Side-chain substitutions in a minibinder against a plant C2 domain protein

The target was a C2 domain-containing protein from Pentapetalae, possibly represented by only one of its domains.

Target sequence: MAYELEVTLSSAKDLKNINWRYGPIRPYIVVWIDPNHKVTSRVDDEGDTSPEWNQSLIVPLVHPIEEATLFIDVVHYSSPDEDTKPLIGSAKVDLCDIVDDVGIGARVTRSLKLKRPSGRPHGKLELEIMVRDHRYRGPEPYPTPQHVEYNAPPYPYGQPAPYGEKEERVRRNGDGVGNRCSSRGGGWYSIS

Starting minibinder sequence: NEEKEKIKKELDKEQDIIDDSIKEIAKELKKKTGGKYAKIINYIANYLEELADMYYKKQVKKLQ

This is the structural model for those sequences.
């Protein structure tokens, strides 16, 4: 059984302008469950510390739902002349919390507190999440060839992300639910 | 617990003050030098922000 996650990125508020030395921030979002399959939003060039994306992304769900965590980075798209470290803030969502709240196939809105790389809270991210069966996604529209500009995969942080960062970000589970979704575990098992 | 949360909130406030102070000092220095030394002023400001972050992380770690 193949599930996927639809993440609809609405907006953020009160982001830290980590680029204040050079100008406004130009935030975009990176989301993933498996760090080898990260998905990137468009860049917001207009809202500075209160961006809006209004964009839906599809994140592959390659792990059992009860063990899966959605990781979210808010990132400044740096110009070559800026030496700003690009990570603005991070959040995570355990998918069992989504399924326990609304079940598979339903949308839920979340307002997530963002944490800066130091661990200090700053800003909030508004999004919608839906876990769905991959077979229920309608036919993809005809693909529009996209010459990669701002939705390019790899990290546009200005430095390569070490693979170890995913494990370190997972270690920040002091605010997450640490146990499995036993109350709904039987209802959404993958059938392989 | 509740006491650790209060201490954490105070650390967050202190860090905000430090961040704002670094920014204001950098702005004033750029003004007084007519922008001539902006690159080194930005370098110094960035360095101070990194030191403040290191101090903050150390203080938060003591609460755990």
């Amino acid at each position: 059984m193949a599930y996927e996650l639809e993440v609809t990125l609405s907006s953020a508020k009160d982001l830290k302008n980590i680029n204040w030395r050079y100008g406004p921030i130009r935030p975009y979002i990176v989301v993933w469950i498996d760090p080898n399959h990260k998905v990137t939003s468009r860049v917001d060039d207009e809202g500075d510390t209160s961006p809006e994306w209004n964009q839906s992304l599809i994140v592959p769900l390659v792990h059992p739902i009860e063990e899966a965590t959605l990781f979210i980075d808010v990132v400044h798209y740096s110009s070559p002349d800026e030496d700003t470290k690009p990570l603005i803030g991070s959040a995570k969502v355990d998918l069992c919390d989504i399924v326990d709240d609304v079940g598979i196939g339903a949308r839920v809105t979340r307002s997530l507190k963002l944490k800066r790389p130091s661990g200090r809270p700053h800003g909030k991210l508004e999004l919608e999440i839906m876990v769905r069966d991959h077979r229920y996604r309608g036919p993809e529209p005809y693909p529009t060839p996209q010459h990669v500009e701002y939705n390019a995969p790899p990290y546009p942080y200005g430095q390569p992300a070490p693979y170890g960062e995913k494990e370190e970000r997972v270690r920040r589970n002091g605010d997450g639910v640490g146990n499995r979704c036993s109350s709904r575990g039987g209802g959404w098992y993958s059938i392989s | 617990n509740e006491e650790k949360e209060k201490i954490k909130k105070e650390l967050d406030k202190e860090q905000d003050i430090i961040d704002d102070s670094i920014k204001e000092i950098a702005k004033e220095l750029k003004k007084k030098t007519g922008g001539k030394y902006a690159k080194i002023i930005n370098y110094i400001a960035n360095y101070l922000e990194e030191l403040a972050d290191m101090y903050y992380k150390k203080q938060v770690k003591k609460l755990q």

All structures were modeled, and every verdict on binding is a prediction drawn from those models rather than a measurement.

The first step combined Lys30Arg in the binder's first helix with Asp53Ser and Tyr56Leu in its second. The starting design, serving as the current lead, had no reliable placement on the target, so these residues had no assignable partners. The substitutions were predicted to impair binding, and the placement remained uncertain.

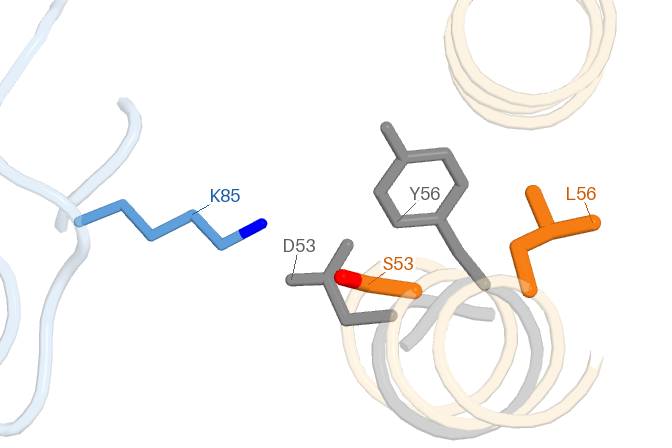
Tyr56Leu and Asp53Ser near target Lys85, with the old binder overlaid on the new pose; old side chains are gray, new ones orange and target residues blue. These views use one predicted model apiece and draw its polar contacts as dashes; the discussion ignores those that don't recur across predictions.

Next, Glu49His replaced an acid of the second helix, also without a known partner, with a largely neutral ring. This was expected to reduce affinity. No dependable contacts emerged to explain why.

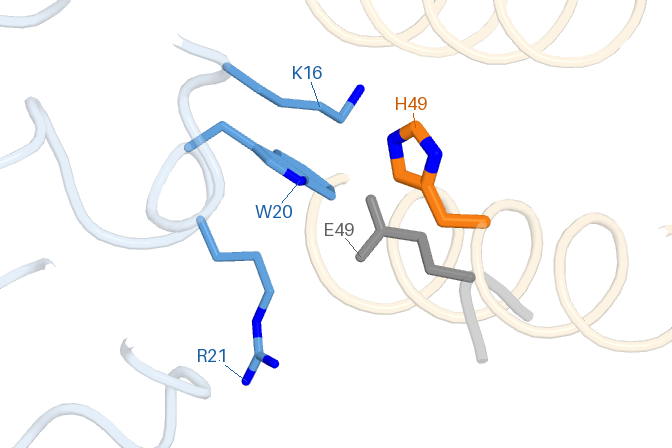
Glu49His with target Lys16, Trp20 and Arg21.

Lys57Glu reversed a charge late in the second helix. Binding was predicted to be impaired, although the complex was too uncertain to identify a repulsion.

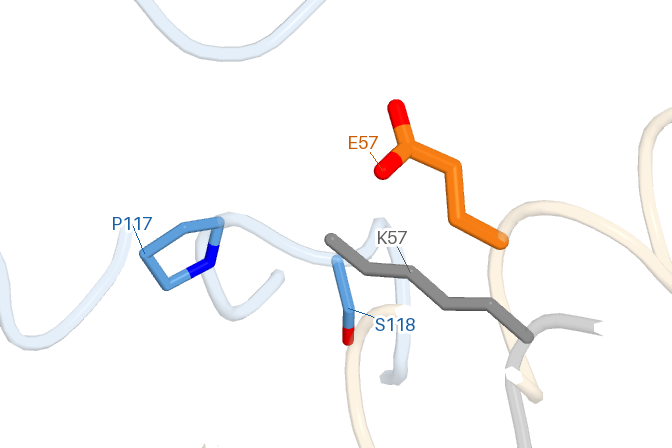
Lys57Glu with target Pro117 and Ser118.

The fourth step placed two aromatic rings on the first helix, Asp12Tyr and Gln15Tyr, alongside Lys57Thr. Reduced affinity was the expected result, and the added surface did not settle the binder onto the target.

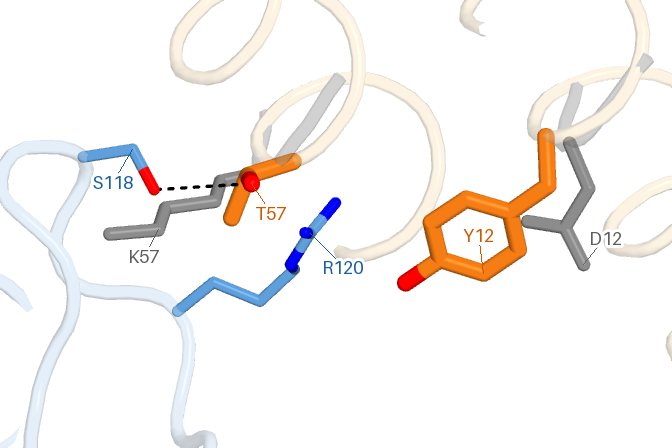
Lys57Thr and Asp12Tyr with target Ser118 and Arg120, the old binder overlaid on the new pose.

Lys23Asp and Lys57Glu then turned one lysine on each helix into an acid. The pair was predicted to impair binding and gave no defined interface. Since Lys57Glu had been unfavorable alone, the effect of the aspartate remained open.

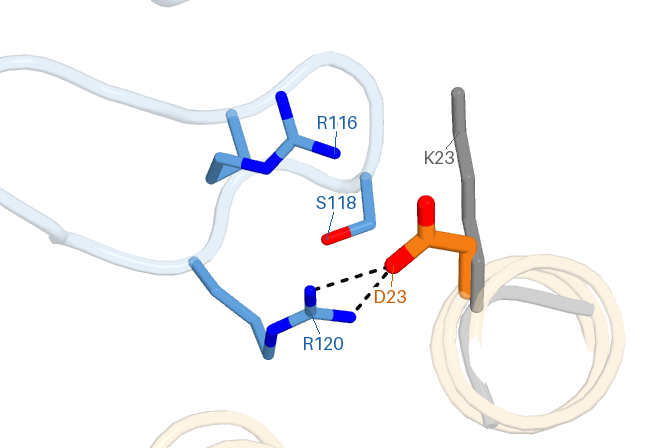
Lys23Asp with target Arg116, Ser118 and Arg120, the old binder overlaid on the new pose.

In the sixth step, Ala26Leu enlarged a small side chain on the first helix, while Glu49Gln and Tyr56Ala removed a charge and a ring from the second. Affinity was expected to fall, for reasons the unresolved pose could not reveal.

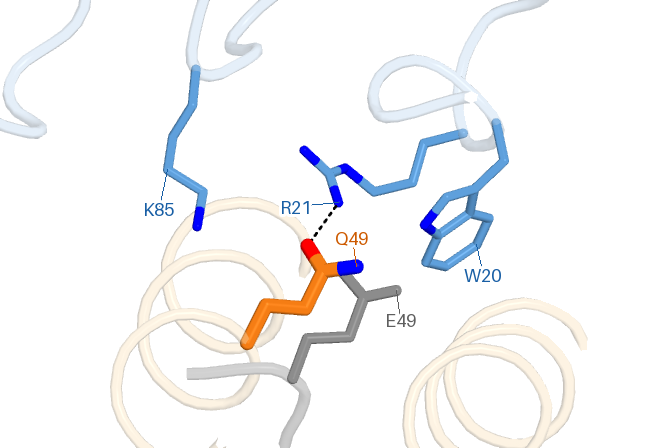
Glu49Gln with target Trp20, Arg21 and Lys85.

Gln15Met, Asp16Ala and Glu49Arg together removed two acids and added a base. This more positive variant was predicted to impair binding and again lacked a trustworthy position on the target.

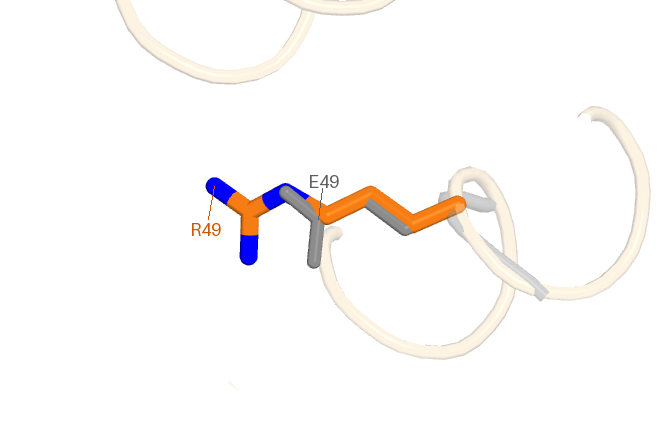
Glu49Arg, with the old binder overlaid on the new pose and no target residue near enough to draw.

The eighth step redistributed aromatic groups along the second helix through Glu49Trp, Tyr56Asn and Lys57Tyr. It was expected to reduce affinity. Neither new ring found a reliable partner.

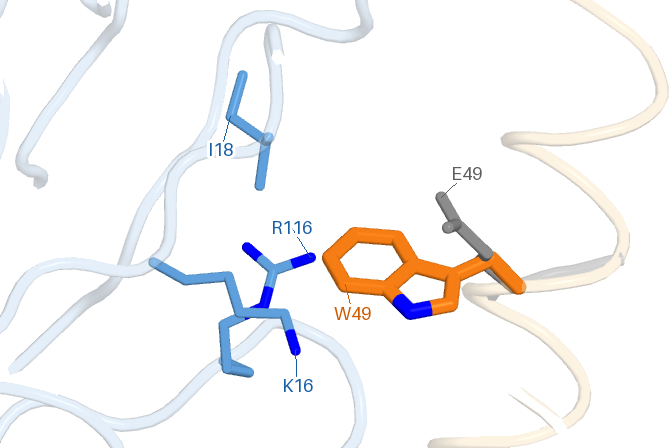
Glu49Trp with target Lys16, Ile18 and Arg116, the old binder overlaid on the new pose.

Lys23Phe and Lys57Met exchanged two lysines for hydrophobic residues. The prediction was impaired binding, with the interface still undefined, so the starting design remained the current lead.

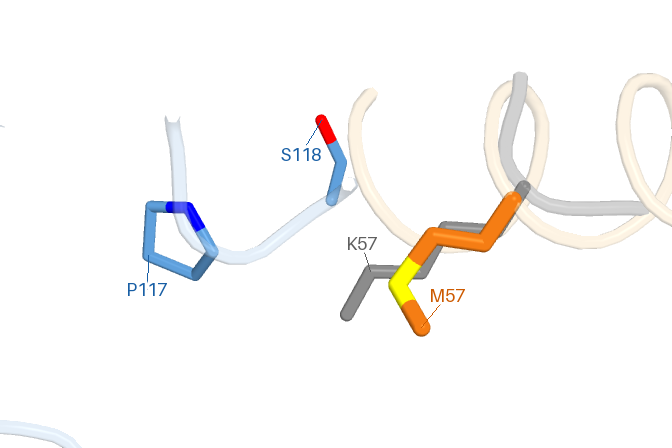
Lys57Met with target Pro117 and Ser118.

Lys23Glu reversed a single charge on the first helix, where the lysine had no established contact. It was predicted to improve binding greatly, and this variant became the current lead. The binder now settled against the target's loops, with Glu23 forming a salt bridge to target Lys16 and both hydrogen bonding to and packing against target Trp20. Glutamate probably turned a repulsion between lysines into an attraction, while its two methylene groups offered some surface to the indole ring.

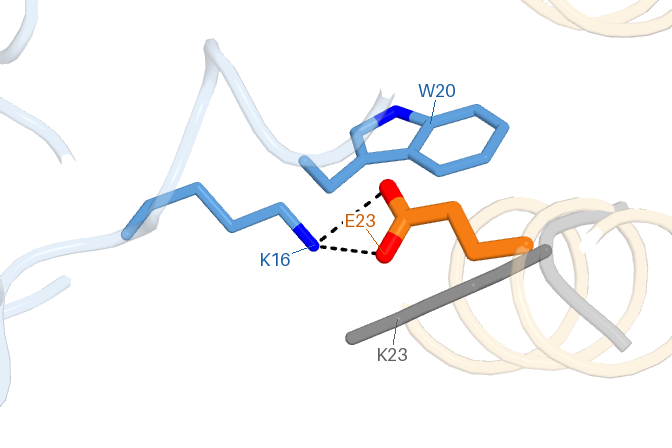
Lys23Glu with target Lys16 and Trp20.

Glu23Ala then trimmed the side chain that touched target Lys16 and Trp20 to a methyl group. A large reduction in affinity was expected, and the defined pose disappeared. Alanine also lacks lysine's positive charge, so removing a repulsion was apparently insufficient: the glutamate's own interactions seemed to matter.

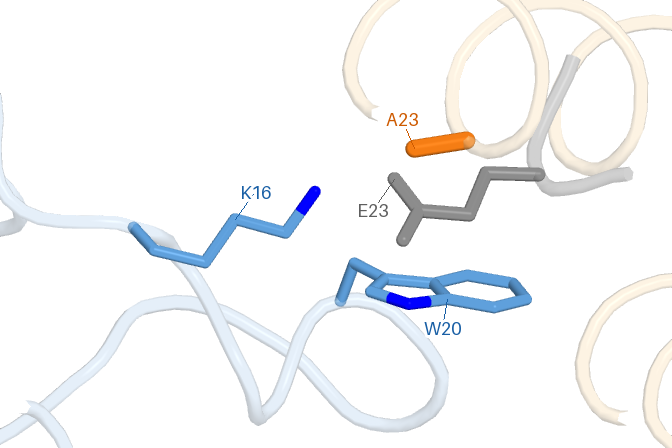
Glu23Ala with target Lys16 and Trp20.

The twelfth step combined Gln15Asp, Glu23Ser and Asn42Trp. In the current lead, Gln15 lay against target Arg120, Glu23 engaged Lys16 and Trp20, and Asn42, on the second helix, rested on Arg21. The combination was predicted to impair binding severely and left no reliable pose. Losing the glutamate could have been enough, so the other two substitutions could not be judged.

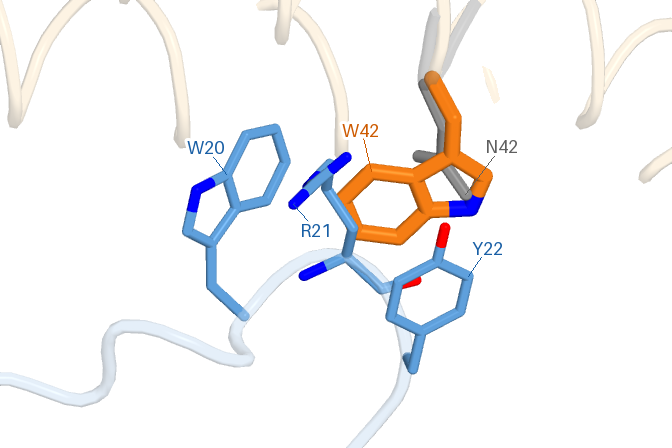
Asn42Trp with target Trp20, Arg21 and Tyr22, the variant overlaid on the earlier design's pose.

Glu23Phe, Asn42Trp and Asn46Arg replaced the partner of target Lys16 and Trp20 and two asparagines that packed against target Arg21, Asn46 also through a hydrogen bond. Affinity was expected to drop sharply. The binder could no longer be placed with confidence. Phenylalanine cannot form the salt bridge, and an arginine beside the target's Arg21 may have added repulsion.

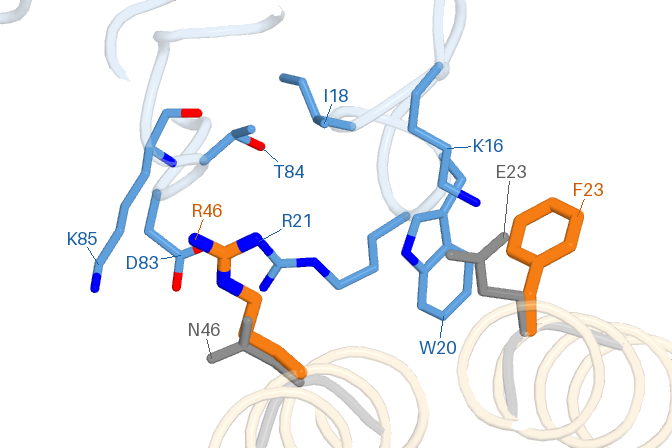
Glu23Phe and Asn46Arg with target residues including Lys16, Trp20, Arg21 and Lys85, the variant overlaid on the earlier design's pose.

Glu23Pro put a rigid ring in place of the acid contacting target Lys16 and Trp20. It was predicted to impair binding, though less than alanine had. Pro23 still packed on Trp20, and binder Asp19 gained a hydrogen bond involving the backbone with target Lys16. These contacts may have partly offset the lost salt bridge and hydrogen bond, despite proline's usual cost within a helix.

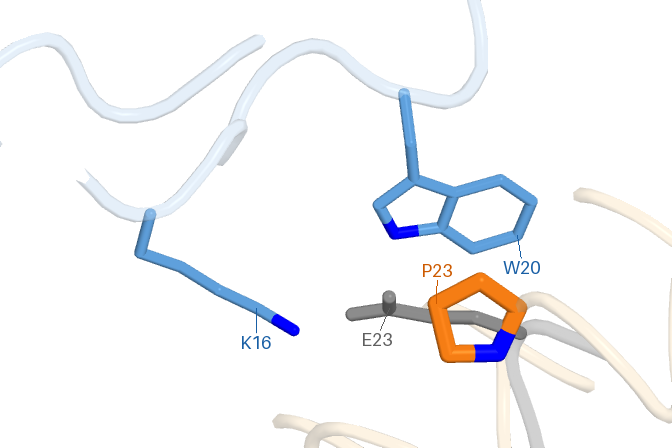
Glu23Pro with target Lys16 and Trp20.

The fifteenth step paired Glu23Phe with Tyr56Phe, removing the acid at target Lys16 and Trp20 and the hydroxyl of a ring that lay against target Ser118 and Arg120. Greatly reduced affinity was expected, and no dependable pose survived. Loss of the glutamate was the likelier cause, although the two effects were not separated.

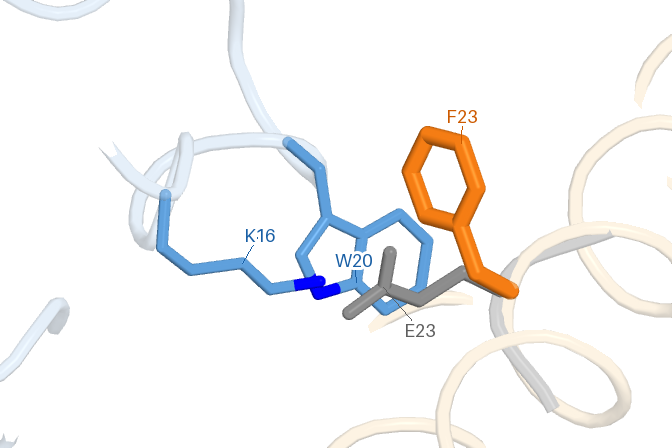
Glu23Phe with target Lys16 and Trp20, the variant overlaid on the earlier design's pose.

Asp12Gly removed a first-helix side chain that packed against target Arg120. Binding was predicted to be strongly impaired, and the placement became uncertain. One packing contact hardly explained so large an effect. Glycine may also have loosened the helix, and the substitution took a negative charge away from a basic loop.

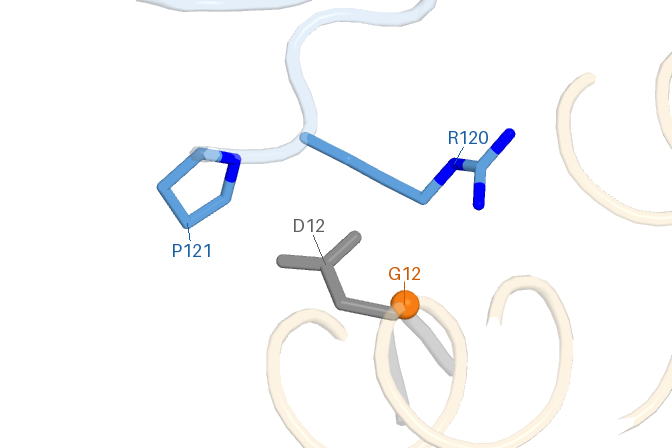
Asp12Gly with target Arg120 and Pro121, the variant overlaid on the earlier design's pose.

Gln15Ser and Asn46Leu altered a residue resting on target Arg120 and another that packed against and hydrogen bonded to target Arg21. Together they were expected to enhance affinity, and both were carried into the current lead. Ser15 kept its packing and gained a hydrogen bond with Arg120 involving the backbone, while Leu46 kept only the packing on Arg21. Elsewhere, binder Asp12 lost contact with Arg120 and Tyr56 with Ser118. The smaller serine may have let the loop approach more closely, and leucine may have suited the aliphatic stem of arginine, but neither was tested alone.

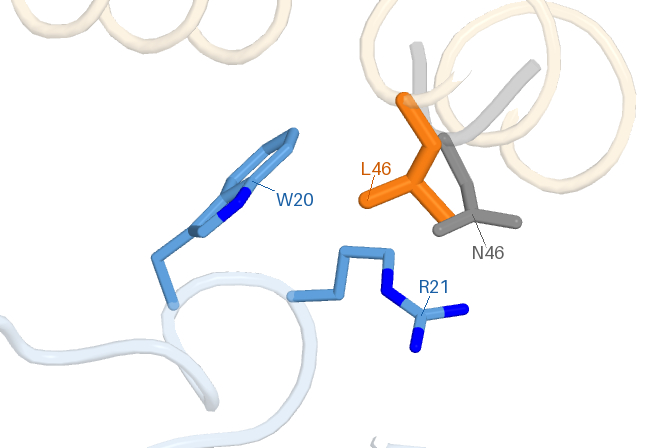
Asn46Leu with target Trp20 and Arg21.

Tyr43Lys, Ala52Thr and Lys57Gln all fell on the second helix. Of the original residues, only Lys57 touched the target steadily, at Ser118. The set was predicted to improve binding and was retained. Gln57 hydrogen bonded to the backbone of Ser118, Thr52 just grazed target Arg120, and Lys43 made no lasting contact. Binder Glu49 gained a hydrogen bond to target Trp20, while Glu50 lost a salt bridge to target Lys85. A neutral amide plausibly suited this arginine-rich loop better than lysine, although the gain could not be assigned to one substitution.

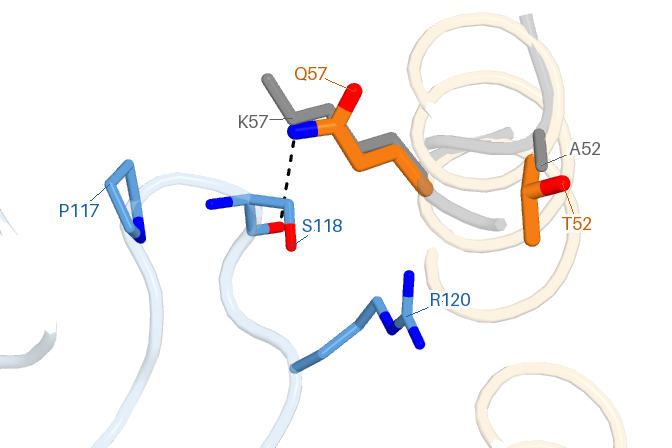
Lys57Gln and Ala52Thr with target Pro117, Ser118 and Arg120.

This design was the best overall. With Gln15Ser, Lys23Glu, Tyr43Lys, Asn46Leu, Ala52Thr and Lys57Gln, it had a confidently modeled interface and was expected to bind far better than the starting design.

Final sequence: NEEKEKIKKELDKESDIIDDSIEEIAKELKKKTGGKYAKIINKIALYLEELTDMYYQKQVKKLQ

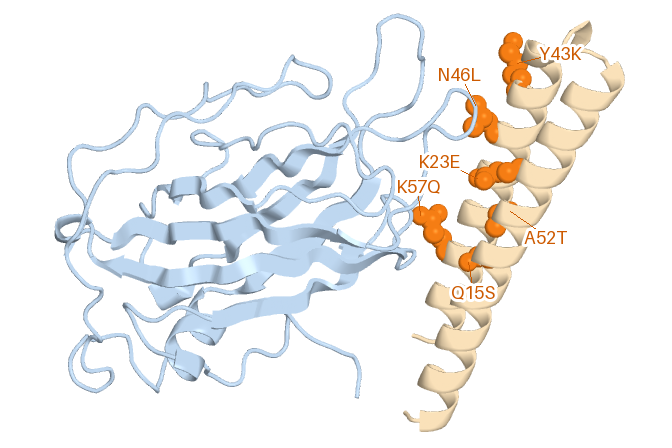
The final complex, with the target pale blue, the binder pale orange and side chains that differ from the start as orange spheres.

Overall, the predictions favored a binder that met the target's basic loops with acids and offered packing surface to its Trp20 and Arg21. The clearest preference was for glutamate at binder position 23, paired with target Lys16 and resting on Trp20. In the final model, binder Asp19 formed salt bridges with target Lys16, Arg116 and Arg120, and Asp16 and Asp53 also paired with Arg120. Binder Ala26 and Ala45 lay against Trp20, to which Glu49 hydrogen bonded, while Asn42 and Leu46 packed on Arg21. Along the other target loop, binder Asp12 rested on Pro121, Ser15 and Tyr56 on Arg120, and Gln57 hydrogen bonded to Ser118. Most of these roles rested on modeled contacts rather than isolated substitutions.

The predictions disfavored lysine, alanine and proline at position 23 and glycine at position 12, as well as histidine at 49 and glutamate at 57 in the starting background. Negative charge therefore seemed to help only where it was suitably placed, and no variant that introduced a new aromatic side chain was favored. A small polar residue at 15, an aliphatic one at 46 and a neutral amide at 57 were supported, but only as parts of combined substitutions.